# An antibody on the helical face of a transcription regulator

The surface this antibody covered was mostly helical, with basic side chains set among small and hydrophobic ones. It belonged to a transcription regulator from Levilactobacillus zymae. Nothing went to the bench: structures and binding effects alike were computed.

Here was the target: MTTYTTKQVADRLNLSVSQLQYYDQLGIIPDLKRTANGYRQFTDANVAWLTQVMVFIDSGMPLKAIQRLTTLVLAGKRQTAPQQNAIIAHHLAHLKQRQVETAAQITFIENFLAEHPTN

And here was the starting Fv: VH: EVQLQESGPGLVKPSQSLSLTCTVTGYSITSYYELNWLRQLPGNKLEWMGYILSDGLTFYNPSLKRRISITRDTSKNQFFLQLNSVTTEDTATYYCARLELGADEIADYWGQGTSVTVSS VL: DIQMTQTTSSLSASLGDRVTISCRASQDIRDYLNWYQQKPDGTVKLLIYYASKLASGVPSRFSGSGSGTDYSLTISNLDQDDIATYFCQQDYDIFETFGGGTKLEIK

Predicted complex (target, then binder):
Amino acid sequence: MTTYTTKQVADRLNLSVSQLQYYDQLGIIPDLKRTANGYRQFTDANVAWLTQVMVFIDSGMPLKAIQRLTTLVLAGKRQTAPQQNAIIAHHLAHLKQRQVETAAQITFIENFLAEHPTN
Amino acid sequence: EVQLQESGPGLVKPSQSLSLTCTVTGYSITSYYELNWLRQLPGNKLEWMGYILSDGLTFYNPSLKRRISITRDTSKNQFFLQLNSVTTEDTATYYCARLELGADEIADYWGQGTSVTVSS
Amino acid sequence: DIQMTQTTSSLSASLGDRVTISCRASQDIRDYLNWYQQKPDGTVKLLIYYASKLASGVPSRFSGSGSGTDYSLTISNLDQDDIATYFCQQDYDIFETFGGGTKLEIK
Repeated sequence: MTTYTTKQVADRLNLSVSQLQYYDQLGIIPDLKRTANGYRQFTDANVAWLTQVMVFIDSGMPLKAIQRLTTLVLAGKRQTAPQQNAIIAHHLAHLKQRQVETAAQITFIENFLAEHPTN
Repeated sequence: EVQLQESGPGLVKPSQSLSLTCTVTGYSITSYYELNWLRQLPGNKLEWMGYILSDGLTFYNPSLKRRISITRDTSKNQFFLQLNSVTTEDTATYYCARLELGADEIADYWGQGTSVTVSS
Repeated sequence: DIQMTQTTSSLSASLGDRVTISCRASQDIRDYLNWYQQKPDGTVKLLIYYASKLASGVPSRFSGSGSGTDYSLTISNLDQDDIATYFCQQDYDIFETFGGGTKLEIK
């Protein structure tokens, strides 16, 4: 089984080591193992999970919502899928509202540029 | 039916520790919930004190840091609050609560609350 | 720390009335806003989550609205059972905070 250090994972995800350690302290990395010396051992599953979580973080999902997602996954990924989906759906609805607002702003600015030609 | 009940002493002297127990019936506290301690200070001021997650991780209100500890005993289906070095400002009604994140709804269950007075 | 403000500490209304209780957050909390009812006996219930969604078993005469920093709870067709103090609460941040409460009395 291939394992990675904290620095390797942080570099892969474009995070600082301290940011990745903070995420671990928040409990948002399920099933993260440690060596006998206390060093974190990231698996491919940990990296795959974190890659997905980074999409949620980068799109503005609060860390508390991600903590709640992680708790549900730990309790049973398939068993709690409906509960996970409810959290994700709320975030998606917010993103869709922001998308509508952004589209309206783009249209306004396009019209503004069309009415203020260089002259 | 899910029920939570707080228990512990109603009077604590300043500088001592406050210890409360929340007894949970109707579900296991090792399930995927947030198990919270809260208090209501004079003037209806509700304050979240902290929670323990289903995997045993704890998170505390920064205003209570170093004084607060939340623990659990999964065999007794109980979780506990310890607040050290209390002052009269810790006089409050203390609540335990469980948040359940359902697929179509969110449910939240609170205990009845227990009154604690800090007085010499 | 996210501060939640309920500027109205108490209000009085008649049976059958419609009332609106306001709540303001010190920053955008993206609809991570809950409303709680505390009865005079101290019993607390969740009414609204995600700013506008009804909790289990809550009558439809309760509704939530708002976004960003400004949120409201509306109670229609006031009933004797609605005598309570109403609190907003944010769970956007790991460190949850409550508004100061609005006590509703029925005259």

I'll prefix heavy-chain residues with H: and light-chain residues with L:, numbering sequentially along each chain; target residues have no prefix. Each candidate was built from, and compared with, the baseline, our best design so far.

## The light-chain loops and the CDR-H2 edge

With L:Y32V and L:E96T, predicted binding weakened sharply. In CDR-L1, L:Tyr32 had lain against Pro62, Ala65 and His90; in CDR-L3, L:Glu96 had formed salt bridges with Lys64 and Arg68. The candidate could not be placed reliably. Valine may have been too small to replace the ring, but neither replacement was tested alone.

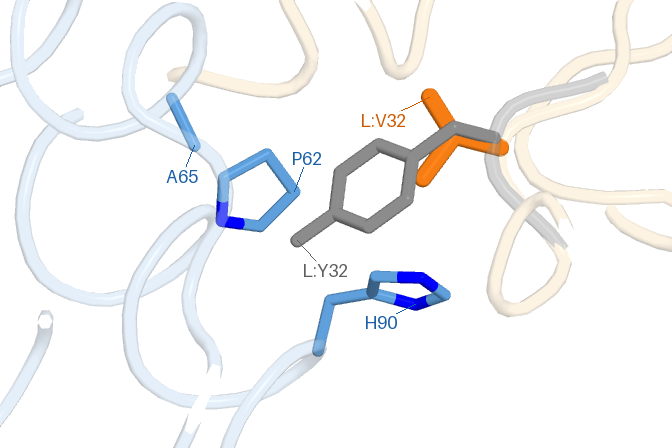
L:Y32V laid onto the earlier pose near Pro62, Ala65 and His90, with the old side chain gray, the new orange and target residues blue. These views use one predicted model apiece and draw its polar contacts as dashes; the text follows the consensus of the predictions, so the two can differ.

Honestly, the H:L57V mutant looked like a big step backward in the prediction. H:Leu57, in CDR-H2, had only grazed Gly27, yet valine left the binding geometry uncertain. So slight a contact did not explain the loss, and we stayed with the starting design.

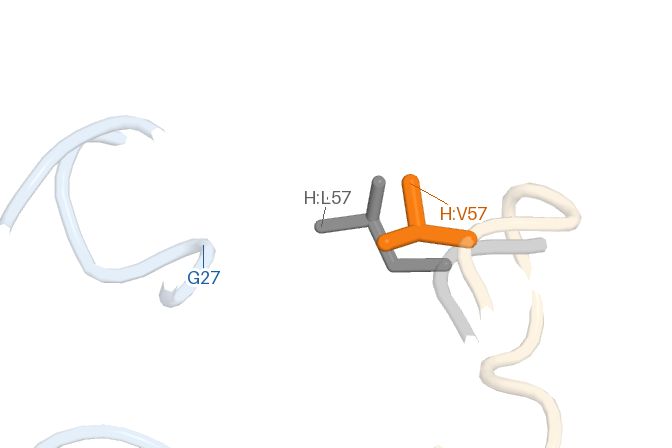
H:L57V laid onto the earlier pose, beside Gly27.

The pair H:D55S and L:E96P came out as probably a better binder in the model. H:Asp55 had brushed Leu74, and L:Glu96 had paired with Lys64 and Arg68; neither new residue held a lasting contact. H:Leu101 gained Thr71, while H:Ala103 left Pro82 and L:Asp91 left Lys64. Perhaps shedding partly buried charge helped, or proline stiffened CDR-L3, but the credit could not be divided. Both replacements entered the baseline.

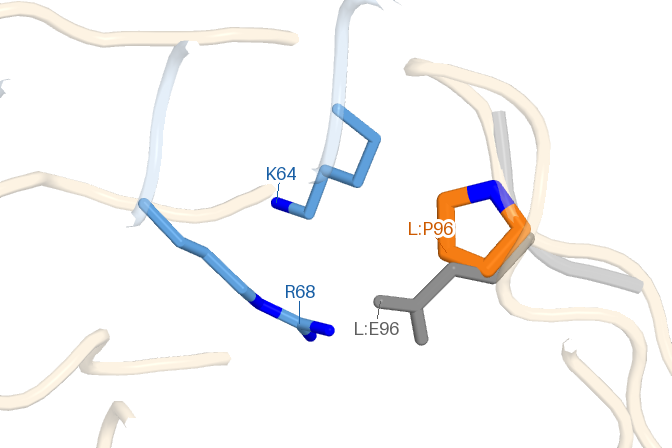
L:E96P with Lys64 and Arg68.

Variant L:R30Q brought a gain in predicted affinity. Like arginine, glutamine in CDR-L1 hydrogen-bonded to the Gly60 backbone and rested on His94, and the residue added a backbone hydrogen bond to His90. Nearby, L:Tyr32 settled onto Ala65. H:Ala103 regained Pro82, though H:Tyr32 lost Thr80 and Gln83, and H:Leu101 lost Thr71. A neutral amide plausibly suited these histidines better than a positive charge. We carried it forward too.

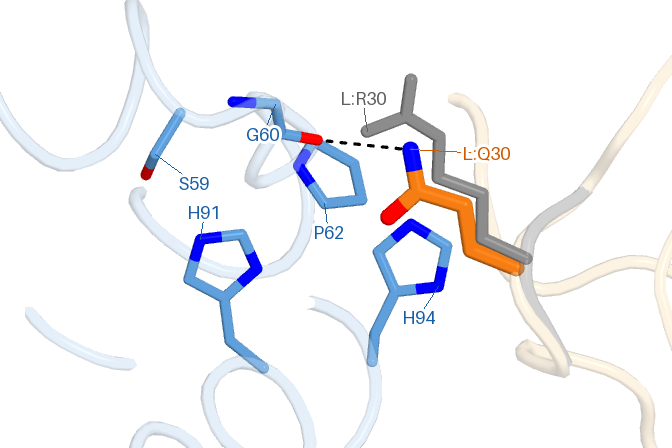
L:R30Q among Ser59, Gly60, Pro62, His91 and His94.

## The heavy-chain loops, from Gln67 to Gln83

With H:S31I and H:A103P, predicted binding held steady. In CDR-H1, serine had scarcely reached Ala75, whereas isoleucine covered Ala75, Gln79 and Thr80. Proline in CDR-H3 kept alanine's contact with Pro82, and H:Leu101 gained a backbone hydrogen bond to Gln83. Extra contact at this rim apparently counted for little, so the baseline stood.

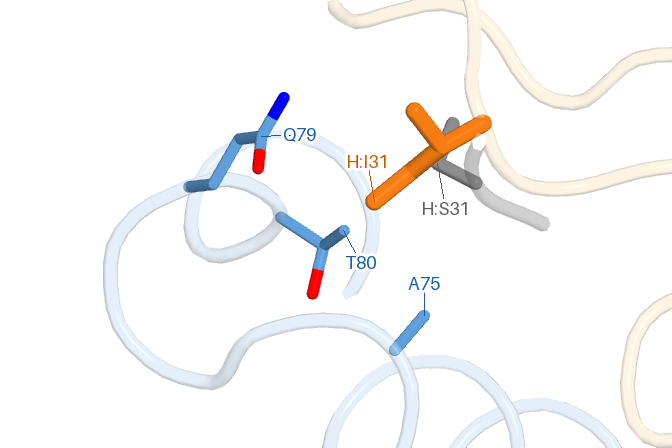
H:S31I with Ala75, Gln79 and Thr80.

The H:S31I and H:L53I mutant looked like a wash in the model. H:Ile31 again covered the rim, and H:Ile53 leaned on Gln67 as leucine had. H:Glu34 lost Lys64, and H:Tyr51 lost its hydrogen bonds to Lys64 and Gln67, while L:Asp91 and the L:Asp93 backbone picked up the lysine. That exchange may have evened out.

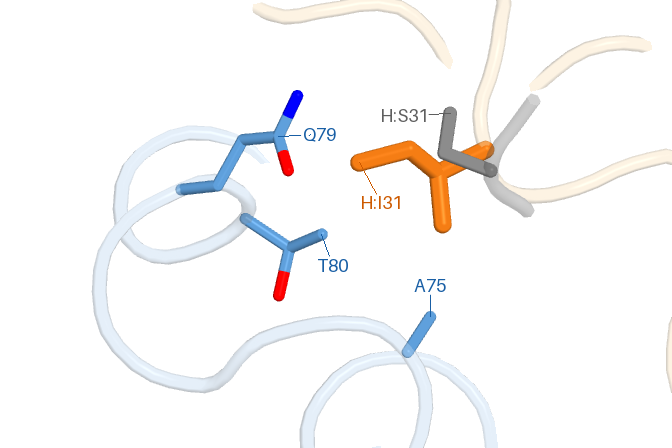
H:S31I beside Ala75, Gln79 and Thr80.

H:L53I with H:L101I was computed to be probably a neutral change. The isoleucines took over the leucines' contacts with Gln67 and Arg68, respectively, although H:Glu34 lost its salt bridge to Lys64. Either hydrophobic shape seemed able to lie along these long side chains.

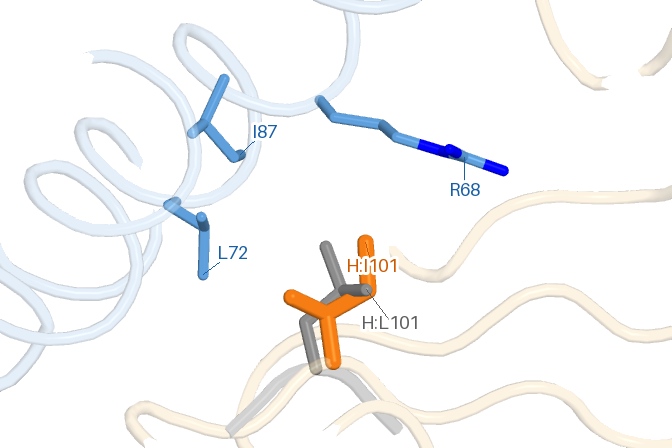
H:L101I with Arg68, Leu72 and Ile87.

## Around Pro62 and Lys64

Variant L:Y32F with L:Y92R showed a loss in predicted affinity. Phenylalanine preserved the contacts with Pro62, Ala65 and His90, arginine still touched Pro62, and L:Gln30 reached that proline too. The contacts therefore offered no clear cause. The missing hydroxyl, or trading a ring for positive charge near a basic surface, could have been responsible. We kept both tyrosines.

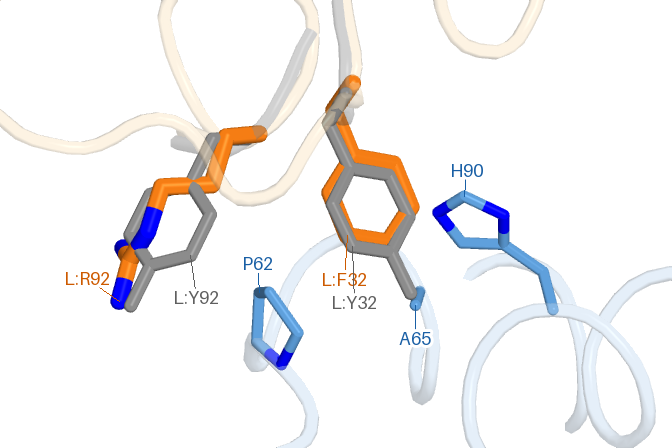
L:Y32F and L:Y92R with Pro62, Ala65 and His90.

With H:Y51E, modelled binding stayed level. This CDR-H2 tyrosine had hydrogen-bonded to Lys64 and Gln67 and rested against the latter. Glutamate offered just a salt bridge to Lys64, which seemingly compensated and no more.

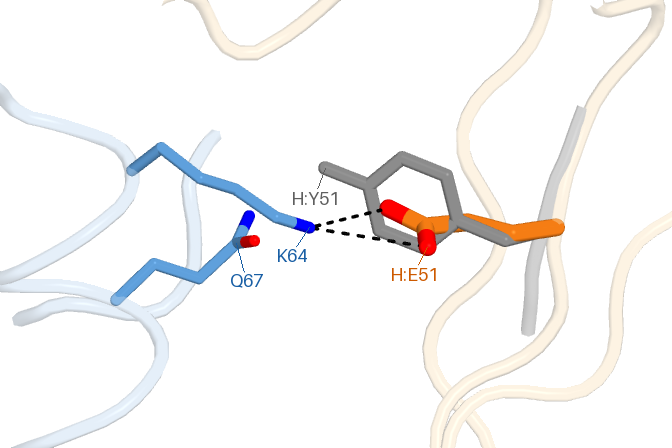
H:Y51E with Lys64 and Gln67.

Honestly, the H:E34D and L:Y50L mutant looked like a draw in the prediction. The shorter acid in CDR-H1 gave up glutamate's salt bridges to Lys64 and Arg68, only skimming the arginine, while leucine in CDR-L2 kept tyrosine's contact with His90. H:Tyr51 lost Lys64 and H:Ala103 lost Pro82, but H:Tyr32 gained Ala75, Thr80 and a hydrogen bond to Gln83. Those salt bridges thus appeared replaceable.

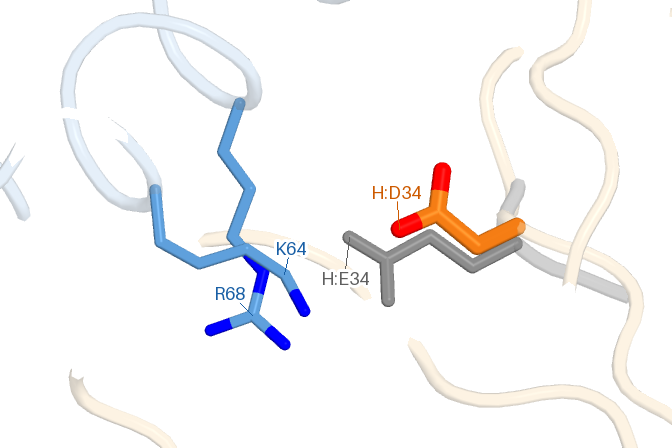
H:E34D with Lys64 and Arg68.

## CDR-L3 and the Thr80 rim

L:D93Q was probably a neutral change, according to the model. Aspartate and glutamine both sat at the fringe of Lys64, so presumably the charge had contributed little.

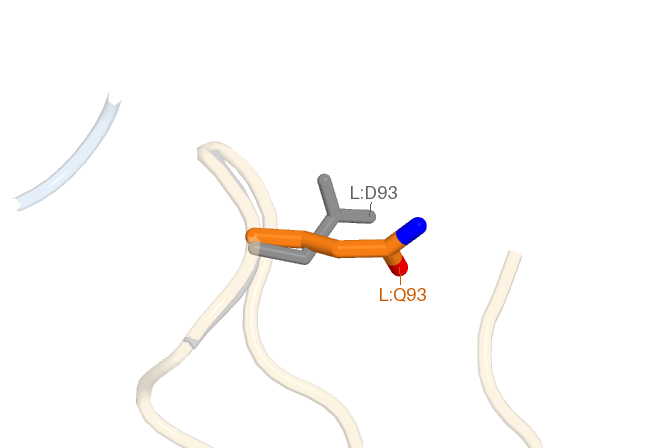
L:D93Q, with no target residue near enough to draw.

Variant H:S31T with H:L53I gave no change in predicted affinity. Threonine reached Thr80 where serine had brushed Ala75, and isoleucine kept Gln67. Lys64 again switched from H:Glu34 and H:Tyr51 to L:Asp91 and the L:Asp93 backbone, while Gln67 swapped its hydrogen bond from H:Tyr51 to H:Tyr32. The polar network seemed to have comparable arrangements, and the baseline remained.

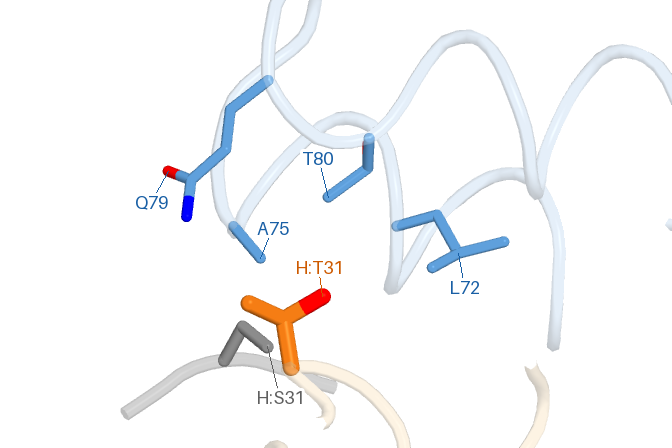
H:S31T with Leu72, Ala75, Gln79 and Thr80.

With L:Y50L and L:I94W, predicted binding weakened. Leucine again stood in for tyrosine against His90. In CDR-L3, L:Ile94 had nestled among Leu26, Leu63 and Lys64, but tryptophan retained only Leu26. Since L:Y50L had been tolerated in another pairing, I would suspect the indole was too bulky here, though it was never tested alone. Neither replacement was kept.

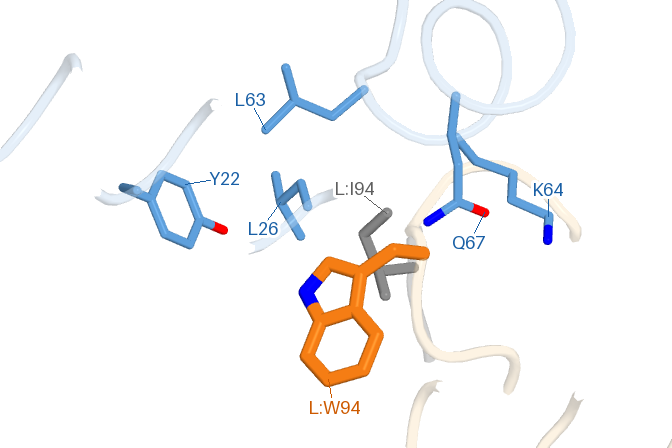
L:I94W among Tyr22, Leu26, Leu63, Lys64 and Gln67.

The L:D93E mutant looked like a wash in the calculation. Even the longer acid remained at the margin of Lys64, which suggested, as glutamine had, that this side chain mattered little.

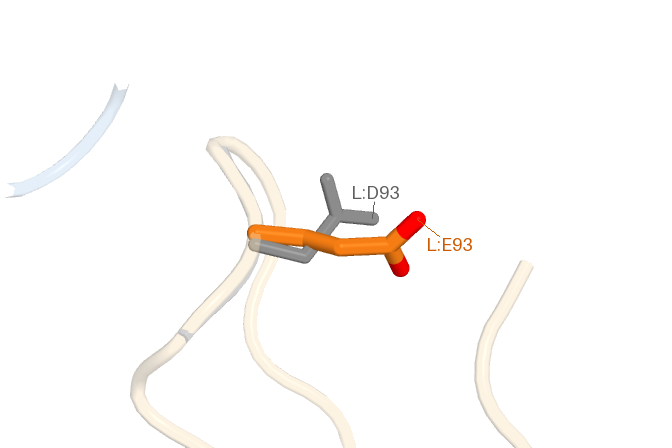
L:D93E, with no target residue close enough to show.

## CDR-H3 against Arg68 and Pro82

H:L101I with H:A103P was predicted to be probably neutral. Isoleucine kept leucine's contact with Arg68 and added Gln83, while proline touched Gln83 instead of alanine's partner, Pro82. The loop apparently shifted its contacts without improving the fit, and the baseline was unchanged.

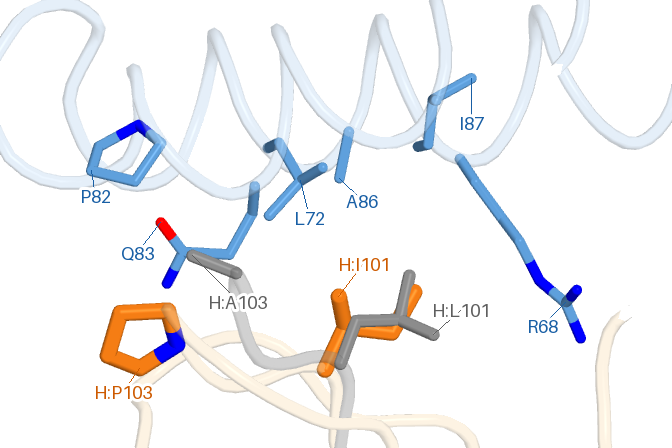
H:L101I and H:A103P with Arg68, Leu72, Pro82, Gln83, Ala86 and Ile87.

## What this surface wanted

The best design carried H:D55S, L:E96P and L:R30Q. It was predicted to bind far better than the start, with a confidently modelled interface.

Its sequence was: VH: EVQLQESGPGLVKPSQSLSLTCTVTGYSITSYYELNWLRQLPGNKLEWMGYILSSGLTFYNPSLKRRISITRDTSKNQFFLQLNSVTTEDTATYYCARLELGADEIADYWGQGTSVTVSS VL: DIQMTQTTSSLSASLGDRVTISCRASQDIQDYLNWYQQKPDGTVKLLIYYASKLASGVPSRFSGSGSGTDYSLTISNLDQDDIATYFCQQDYDIFPTFGGGTKLEIK

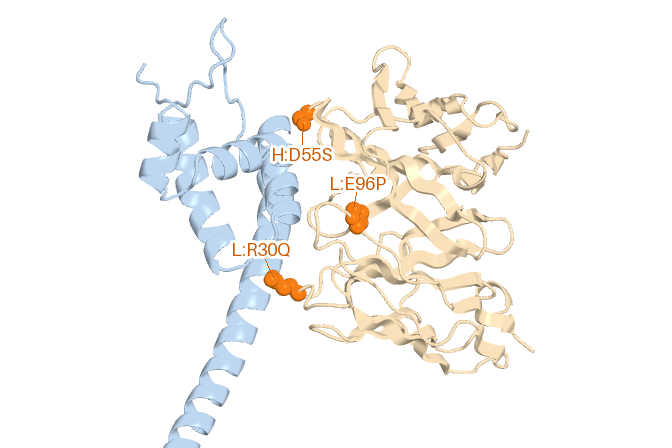
The final complex, with the target pale blue, the binder pale orange and side chains that differ from the start as orange spheres.

So what did the predictions favor? On the light chain, they favored neutral, hydrogen-bonding L:Gln30 by Gly60 and the histidines, L:Tyr32 and L:Tyr92 around Pro62, and compact, hydrophobic L:Ile94 against Leu26 and Leu63. On the heavy chain, leucine or isoleucine served at H:53 and H:101 against Gln67 and Arg68. H:Tyr32 covered Thr71 and Leu72, and H:Phe59 covered Leu26 and Gln67, though neither was varied.

Lys64 and Arg68 had polar partners in H:Glu34, H:Tyr51 and L:Asp91, but more salt bridges did not mean better predicted binding: the design improved when H:Ser55 and L:Pro96 together replaced acids. Larger side chains at H:31 and changes at L:93 brought no predicted benefit.

The predictions argued against valine at H:57 and arginine at L:30. More tentatively, since these replacements came in pairs, they discouraged giving up the tyrosines at L:32 and L:92 or crowding L:94 with tryptophan.